Interviewer: The target is a nuclear transport factor 2 family protein from Streptacidiphilus, possibly just one domain of it: MNSSPGHPPDTLLPTPVRRLLDAVDRGDSDAFAELFGTDGVVDDWGRVFVGREQVRDWSDREFLGLNGRLTVHRWSTQPPPVLIVTIGTDGGYNGPSTLTFTLSPDGEGIDRMAMTD

The starting antibody Fv is: VH: QVQLVQSGAEVKKPGSSVKVSCKASGGSFSSNPYSWVRQAPGQGLEWMGGIYVLIDEANYAQKFQGRVTITADESTSTAYMELSSLRSEDTAVYYCARKRGRLAAGNALAIWGQGTMVTVSS VL: DIQMTQSPSTLSASVGDRVTITCRASQSGKNNFAWYQQKPGKAPKLLIYKASSLASGVPSRFSGSGSGTEFTLTISSLQPDDFATYYCQQFKGGLYTFGGGTKVEIK

Predicted starting complex, target first:
């Protein structure tokens, strides 16, 4: 696991993970959801949202719609990519989380982002 | 569903220490905070502190700073709270609690242990 | 230091009454705010999270409202099961702060 204050250098993260962090920084649920495929999944501590529309709707209600923020503390670029973060929201969860990613086979999108302890 | 099972009641003398355990079962041990909340007889709820296992950080309420130590053992899925230099005013039920693992549920303490009575008397 | 003022401390009511309990926080926690019910000898039970969201299994006669520093728990029609002590709680800066409690007693 690598660690650094702030965001990891762009060259150390797979492109779709970097783009996801950029979308979070902008509060852009559309850009966030676009990174997921047709069957792409957000797994929110076991609550599963499938496909771009469900992911966008979830983000608007429960993540970026609550001013969701990520501070990355540690990361791995080996499959599956893993980020150790602090999540901030306005009214929702505030605290640490492990974000685990499954990338699409071509490496250009996200098939799954799991948020766990 | 996650369940929190606490150690049994304890009777302690003033000046001693007590260590209460809180074992998580029925789900995976969480790296999110385990909080400790106490309640003296006839009194309100009082947050003592908690631990973020994932980032190895404990936070303590100012009142308990210096007397409380909160730890976790991932291999046994158990959180601990140790209170030192006990006084009669520390007689209370001690609860462990944690949030439900859902982003939108916030930090609210949804899952509680059954409580551990600690009696401090000569 | 966050201070939490919960009122009233004790409330006498009859079955069917509308009950209102208030909490004021000295600082805003941006609606990271919860209400709990506790009966004698039992652990607290989460009623409301995120200021106004009902926890699983909580009857719809319970509702939460407010934002910023002022929050209200309402029981629209008090039932026998609702005679209990109620606590508000704010989360801010990694710290939990509970209100002093409101004991709801049978009139």
């Amino acid at each position: 696991m690598n660690s650094s204050p702030g965001h990891p250098p762009d060259t150390l993260l797979p492109t779709p993970v970097r783009r996801l962090l950029d979308a979070v920084d902008r509060g852009d649920s559309d850009a966030f959801a676009e990174l997921f495929g047709t069957d792409g999944v957000v797994d929110d501590w076991g609550r599963v949202f499938v496909g771009r529309e469900q992911v966008r709707d979830w983000s608007d209600r429960e993540f970026l719609g609550l001013n969701g923020r990520l501070t990355v503390h540690r990361w791995s670029t080996q499959p599956p990519p893993v980020l150790i973060v602090t999540i901030g929201t306005d009214g929702g969860y505030n605290g640490p989380s492990t974000l685990t990613f499954t990338l699409s086979p071509d490496g250009e999108g996200i098939d799954r982002m799991a948020m766990t302890d | 569903q996650v369940q929190l099972v606490q150690s049994g009641a304890e009777v302690k003398k003033p000046g001693s220490s007590v260590k209460v355990s809180c074992k998580a079962s029925g789900g995976s041990f969480s790296s999110n905070p385990y909080s400790w909340v106490r309640q003296a007889p006839g009194q309100g709820l009082e947050w003592m502190g908690g631990i973020y296992v994932l980032i190895d950080e404990a936070n303590y309420a100012q009142k308990f700073q210096g007397r409380v130590t909160i730890t976790a053992d991932e291999s046994t899925s158990t959180a601990y709270m140790e209170l030192s230099s006990l006084r009669s005013e520390d007689t209370a039920v001690y609860y462990c609690a944690r949030k439900r693992g859902r982003l939108a549920a916030g930090n609210a303490l949804a899952i509680w242990g059954q409580g551990t009575m600690v009696t401090v008397s000569s | 230091d966050i201070q939490m003022t919960q009122s009233p401390s004790t409330l006498s009511a009859s079955v069917g009454d509308r009950v209102t309990i208030t909490c004021r926080a000295s600082q805003s926690g941006k609606n990271n705010f919860a209400w709990y019910q506790q009966k004698p000898g039992k652990a607290p039970k989460l009623l409301i999270y995120k200021a106004s969201s009902l926890a699983s299994g909580v009857p719809s006669r319970f509702s939460g409202s407010g934002s910023g520093t002022e929050f209200t728990l309402t029981i629209s029609s008090l039932q026998p099961d609702d005679f209990a002590t109620y606590y508000c709680q704010q989360f801010k800066g990694g710290l939990y702060t509970f209100g002093g409690g409101t004991k709801v007693e049978i009139k």

How does it sit?

Designer: These structures and outcomes are model predictions, so experiments might show something different. Numbering is sequential along each chain, and residues without a chain label are the target's.

In CDR-H3, heavy-chain Leu103 nestles among Trp58, Phe63, Ile87, Tyr93 and Met115, its backbone hydrogen-bonding to Asp44 and Tyr93. CDR-H1 meets Asp117, CDR-H2 rests on Ile84 and Pro96, and the light chain lies along the loop from Asp90 to Gly92.

Interviewer: The first trial is heavy-chain Gly101→Asn + heavy-chain Leu103→Tyr + light-chain Phe91→Asp. The leucine fills that pocket, the glycine grazes Asp44 and Trp45, and the phenylalanine brushes Asn94.

Designer: It ranks far lower, with no reliable pose. Tyrosine may be too bulky for the pocket, though the other swaps could contribute.

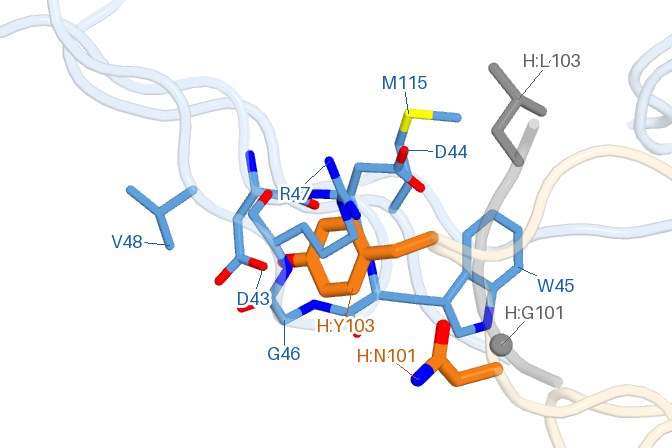
Heavy-chain Leu103→Tyr + Gly101→Asn overlaid on the earlier pose near Asp44, Trp45 and Met115, with old side chains gray, new ones orange and target residues blue. Dashes in these pictures mark polar contacts in a single prediction; the description keeps to bonds found in a majority of the models.

Interviewer: What about heavy-chain Leu103→Phe + light-chain Lys30→Ser? That lysine forms a salt bridge with Asp90.

Designer: The calculation strongly disfavors it, and the placement becomes uncertain. A rigid ring might crowd the pocket, and serine cannot supply the charge pairing.

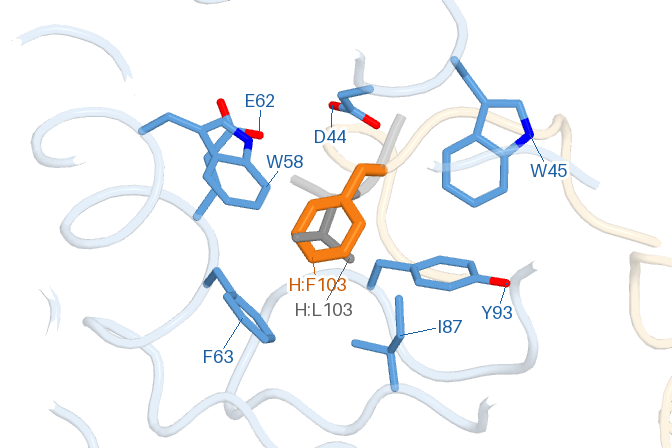
Heavy-chain Leu103→Phe amid Trp58, Phe63, Ile87 and Tyr93.

Interviewer: And heavy-chain Gly101→His + light-chain Lys30→Arg + light-chain Phe91→Tyr, at the positions facing Trp45, Asp90 and Asn94?

Designer: It is predicted to be very damaging. Both light-chain swaps are conservative, but with no trustworthy pose the cause stays open.

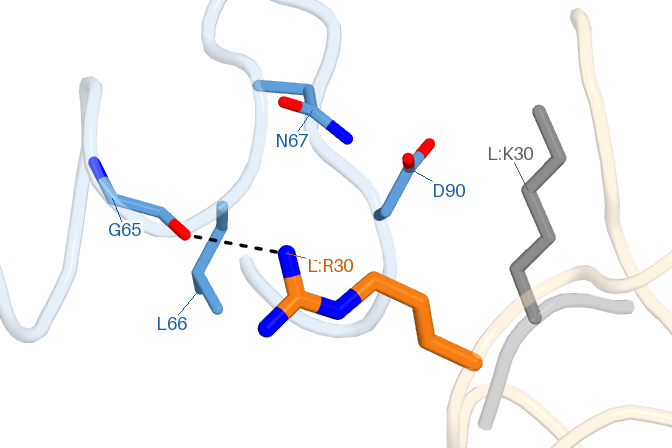
Light-chain Lys30→Arg near Leu66, Asn67 and Asp90.

Interviewer: Take heavy-chain Lys99→Glu + Gly101→Leu. The lysine leans on Tyr93, and the glycine hardly reaches Trp45.

Designer: The calculation favors this pair, which becomes the working design. The leucine packs against Trp45 and Tyr93, while the glutamate only skims Tyr93. Covering aromatic surface plausibly helps, though the charge reversal may matter too.

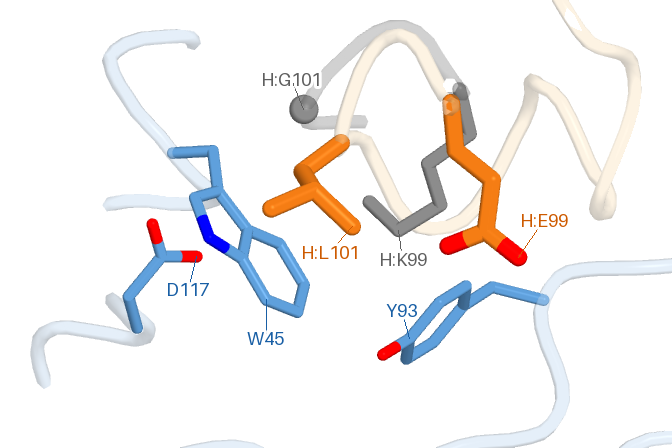
Heavy-chain Gly101→Leu + Lys99→Glu with Trp45, Tyr93 and Asp117.

Interviewer: Next is heavy-chain Leu54→Arg + heavy-chain Gly106→Ile + light-chain Lys50→Ser. The leucine contacts Ile84, Pro96, Ser97 and Asp117, with a backbone hydrogen bond to Arg74. The glycine skirts Gly91 through Tyr93, and the lysine touches Gly91.

Designer: This ranks much lower and has no dependable pose. Arginine may suit a partly hydrophobic patch beside Arg74 poorly, and isoleucine may crowd the target's loop.

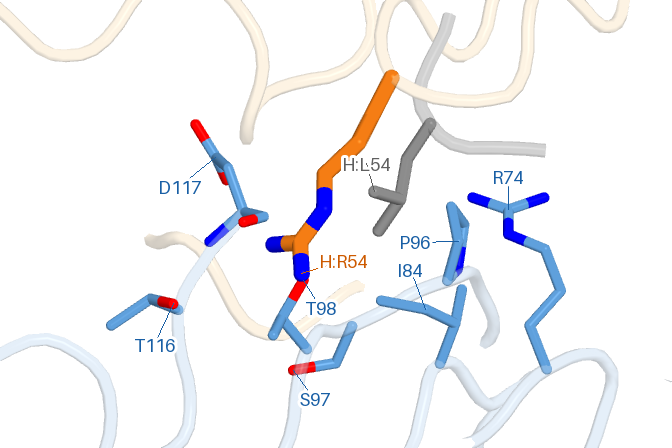
Heavy-chain Leu54→Arg overlaid on the earlier pose by Arg74, Ile84 and Pro96.

Interviewer: How about heavy-chain Leu54→Glu + heavy-chain Arg102→Asp + light-chain Asn32→Trp? The leucine sits on that same patch, the arginine presses against like-charged Arg47, and the asparagine touches Gly91 and hydrogen-bonds to Gly92's backbone.

Designer: They are predicted to destabilize the complex severely, leaving its arrangement unclear. The patch may prefer a nonpolar residue to either charge, or tryptophan may not fit against the loop.

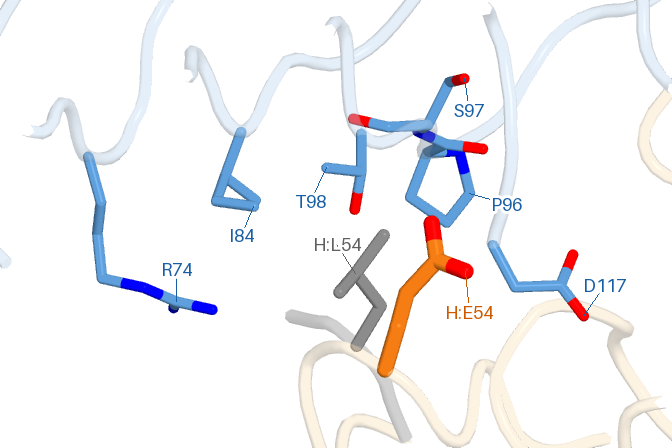
Heavy-chain Leu54→Glu overlaid on the earlier pose beside Arg74, Ile84 and Pro96.

Interviewer: Now heavy-chain Arg102→Gly + heavy-chain Leu103→Met + light-chain Gly94→Ser. The arginine faces Arg47, the leucine occupies the pocket, and the glycine has no lasting contact.

Designer: The combination ranks higher and is carried forward. Methionine keeps the pocket contacts and adds packing on Asp44, Trp45 and Glu62. The new glycine lightly touches Asp44, Trp45 and Tyr93, and the serine stays clear of the target. Some packing is lost, including heavy-chain Leu101 on Tyr93. Relieved repulsion and a more flexible pocket residue could both contribute.

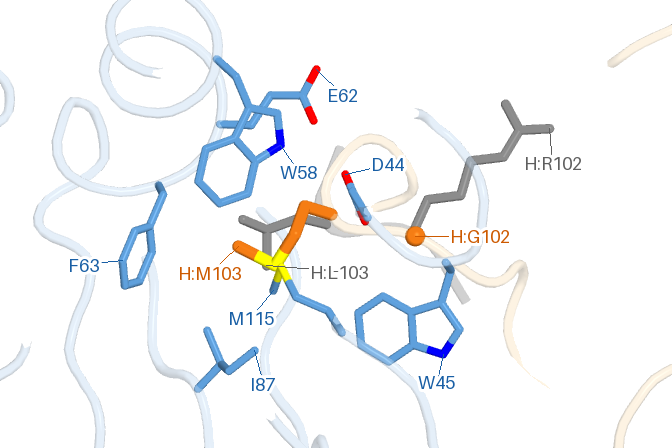
Heavy-chain Leu103→Met + Arg102→Gly among Asp44, Trp45, Trp58, Glu62 and Phe63.

Interviewer: Consider heavy-chain Met103→Ile + heavy-chain Ala104→Glu + light-chain Lys30→Tyr. The methionine fills the pocket, the alanine's backbone hydrogen-bonds to Glu62, and the lysine now rests on Asp90 and Gly91.

Designer: These are predicted to be tolerated, with no real gain, so they are dropped. Isoleucine loses Trp45, Glu62 and Ile87 but makes a backbone hydrogen bond with Tyr93. Glutamate packs on Arg47 and Glu62 without a salt bridge, and tyrosine keeps the lysine's contacts. Gains and losses may cancel.

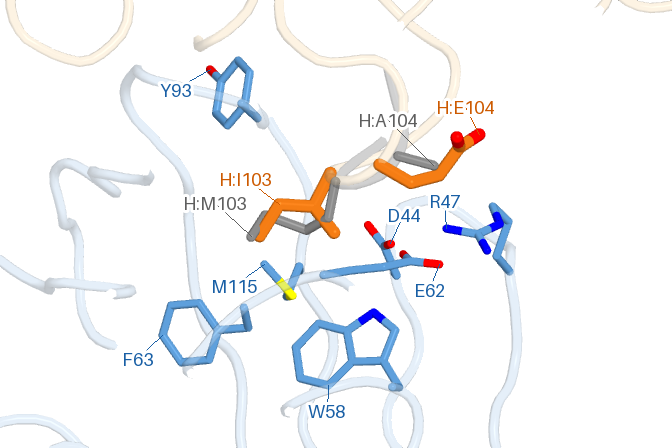
Heavy-chain Met103→Ile + Ala104→Glu with Arg47, Trp58, Glu62 and Phe63.

Interviewer: What of heavy-chain Gly106→Ser + light-chain Lys50→Ile + light-chain Phe91→Asn? All touch the target lightly: the glycine at Gly92 and Tyr93, the lysine at Leu66, Gly91 and Gly92, and the phenylalanine at Asn94.

Designer: The calculation disfavors them heavily. Serine packs on Gly92, isoleucine grazes Gly91, and asparagine makes no stable contact. Heavy-chain Met103 loses Trp45, and light-chain Lys30 loses Gly91. Such modest changes don't explain so large a drop.

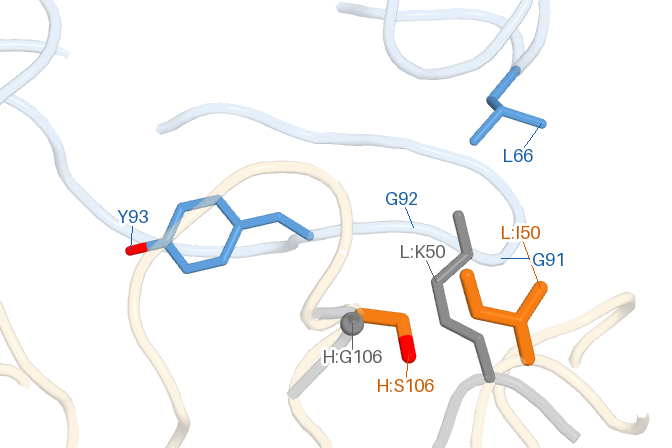
Heavy-chain Gly106→Ser + light-chain Lys50→Ile near Leu66, Gly91, Gly92 and Tyr93.

Interviewer: Then heavy-chain Ser31→Lys + Leu101→Phe? The serine brushes Pro96 and Asp117, and the leucine lies on Trp45.

Designer: The ranking hardly moves, and the working design stands. Both new side chains touch Asp117, and phenylalanine retains Trp45. The ring may simply do the leucine's job.

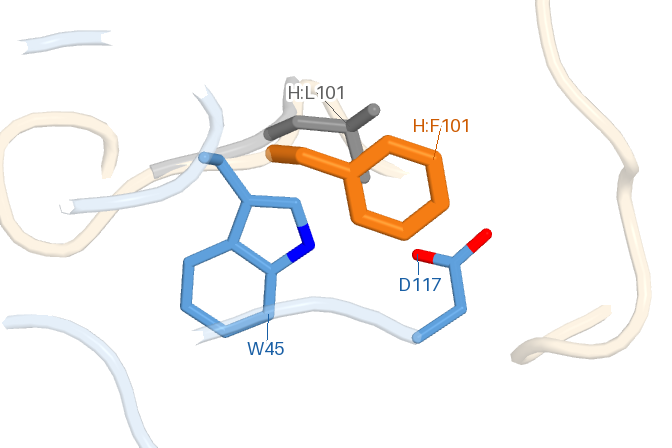
Heavy-chain Leu101→Phe beside Trp45 and Asp117.

Interviewer: What happens with heavy-chain Met103→Val + Asn107→Tyr? The methionine is in the pocket, and the asparagine packs on Asn94 and hydrogen-bonds to its backbone.

Designer: The pair is predicted to be highly damaging, and no clear pose emerges. Valine may underfill the pocket, while tyrosine lacks the amide that made the hydrogen bond.

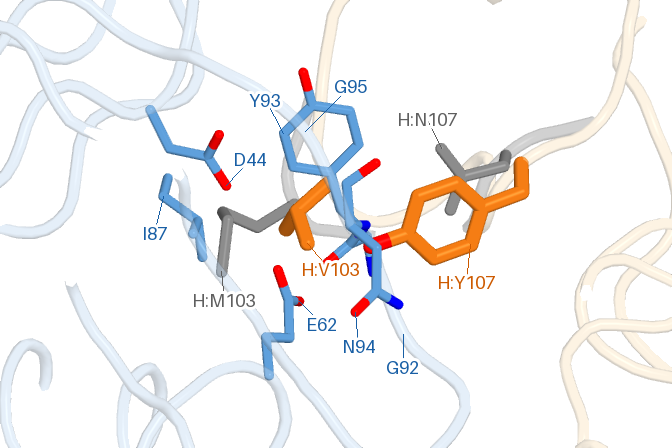
Heavy-chain Met103→Val + Asn107→Tyr overlaid on the earlier pose near Ile87, Tyr93 and Asn94.

Interviewer: And heavy-chain Ser31→Asp alone, where the serine skims Pro96 and Asp117?

Designer: It is predicted to be neutral and isn't kept. Aspartate touches Asp117 despite their like charges. Since lysine also brought no net change in its pair, charge seems to matter little here.

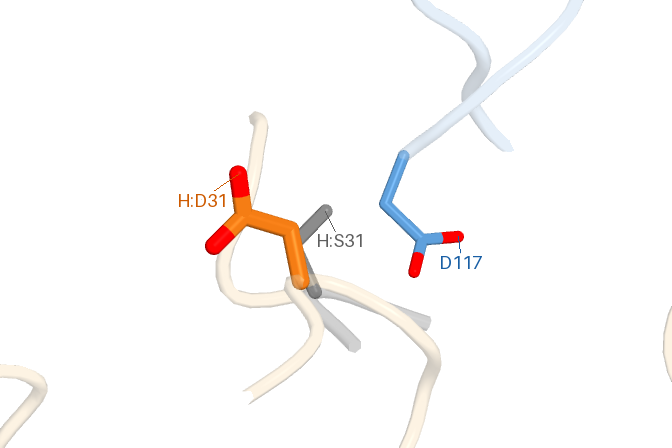
Heavy-chain Ser31→Asp next to Asp117.

Interviewer: What about heavy-chain Ala104→Asp? The alanine's backbone hydrogen-bonds to Glu62.

Designer: This swap is predicted to stabilize the complex and joins the working design. Aspartate forms a salt bridge with Arg47, giving up the bond to Glu62. Heavy-chain Leu101 regains Tyr93, while heavy-chain Met103 loses Trp45. The charge pair is the likely reason. The longer glutamate, tried alongside other swaps, reached Arg47 without forming one.

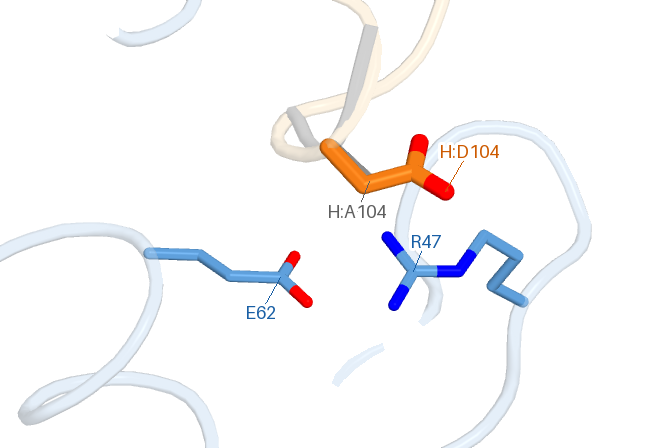
Heavy-chain Ala104→Asp with Arg47 and Glu62.

Interviewer: Take heavy-chain Gly102→Ser + Asn107→Gly. The glycine lies lightly against Asp44, Trp45 and Tyr93, and the asparagine holds Asn94's backbone.

Designer: That ranks far lower, without a credible pose. Losing the asparagine's hydrogen bond could be responsible, or the loop may now need glycine's flexibility at heavy-chain position 102.

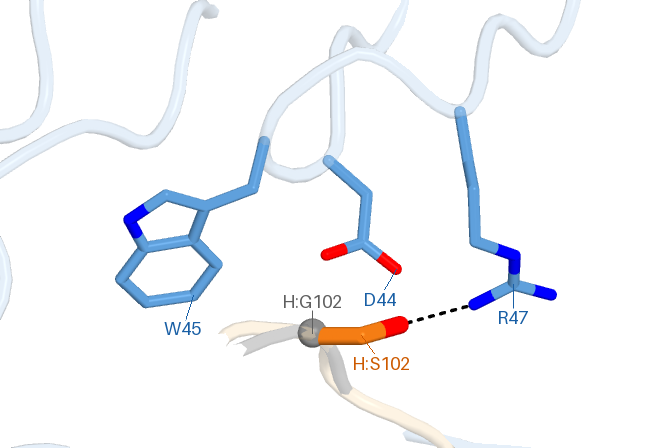
Heavy-chain Gly102→Ser near Asp44, Trp45 and Arg47.

Interviewer: And heavy-chain Ser30→Gly + Asn107→Tyr? The serine hydrogen-bonds to Asp117, and the asparagine to Asn94.

Designer: They are strongly disfavored by the calculation. Glycine makes no lasting contact, and tyrosine merely grazes Tyr93. Heavy-chain Tyr52 also loses Gly95, and heavy-chain Leu54 loses Arg74 and Ser97. Removing these polar anchors probably lets CDR-H2 shift.

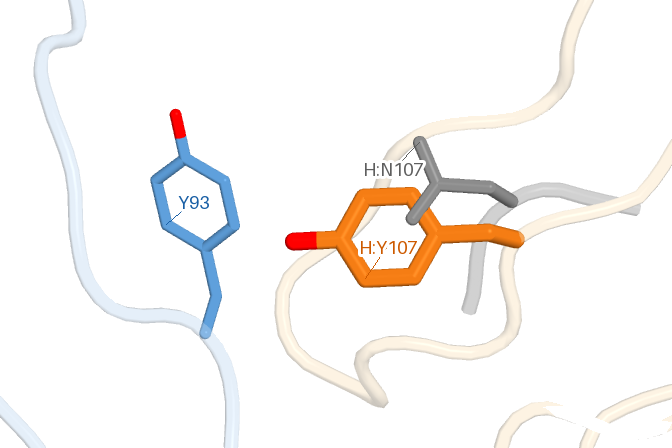
Heavy-chain Asn107→Tyr near Tyr93, with the earlier binder overlaid on the new pose.

Interviewer: Which design is best overall?

Designer: The one carrying heavy-chain Lys99→Glu + Gly101→Leu + Arg102→Gly + Leu103→Met + Ala104→Asp and light-chain Gly94→Ser. It ranks far higher than the start, with a confidently predicted interface.

Its sequence is: VH: QVQLVQSGAEVKKPGSSVKVSCKASGGSFSSNPYSWVRQAPGQGLEWMGGIYVLIDEANYAQKFQGRVTITADESTSTAYMELSSLRSEDTAVYYCARERLGMDAGNALAIWGQGTMVTVSS VL: DIQMTQSPSTLSASVGDRVTITCRASQSGKNNFAWYQQKPGKAPKLLIYKASSLASGVPSRFSGSGSGTEFTLTISSLQPDDFATYYCQQFKGSLYTFGGGTKVEIK

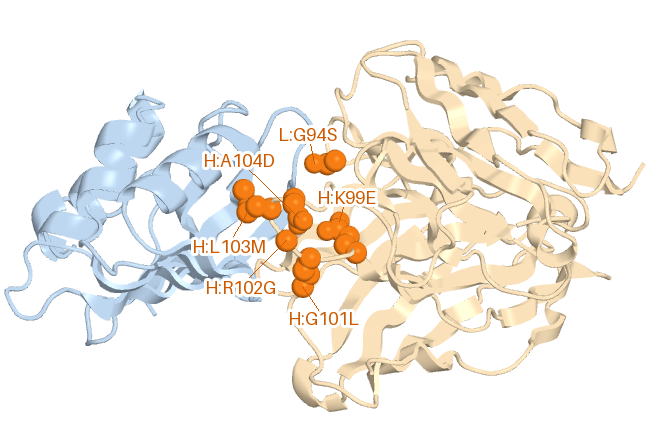
The whole final complex, target pale blue and binder pale orange, with side chains that differ from the start as orange spheres.

Interviewer: So what does this target want?

Designer: The predictions favor a medium-to-long, nonaromatic hydrophobic residue, such as methionine, at heavy-chain 103, filling the pocket of Trp58, Phe63, Ile87, Tyr93 and Met115. They favor a hydrophobe at heavy-chain 101 against Trp45, glycine at heavy-chain 102, and aspartate at heavy-chain 104 to pair with Arg47. Only that aspartate's benefit is isolated by a single swap.

They also support keeping heavy-chain Asn107 on Asn94's backbone, heavy-chain Leu54 on Ile84 and Pro96, heavy-chain Ser30 on Asp117, and light-chain Asn32 on Gly92. Heavy-chain 31 appears permissive.

The things to avoid, inferred from combined swaps, are aromatics or valine in the pocket, positive charge facing Arg47, either charge at heavy-chain 54, and replacing heavy-chain Gly106 or Asn107 along the target's glycine-rich loop.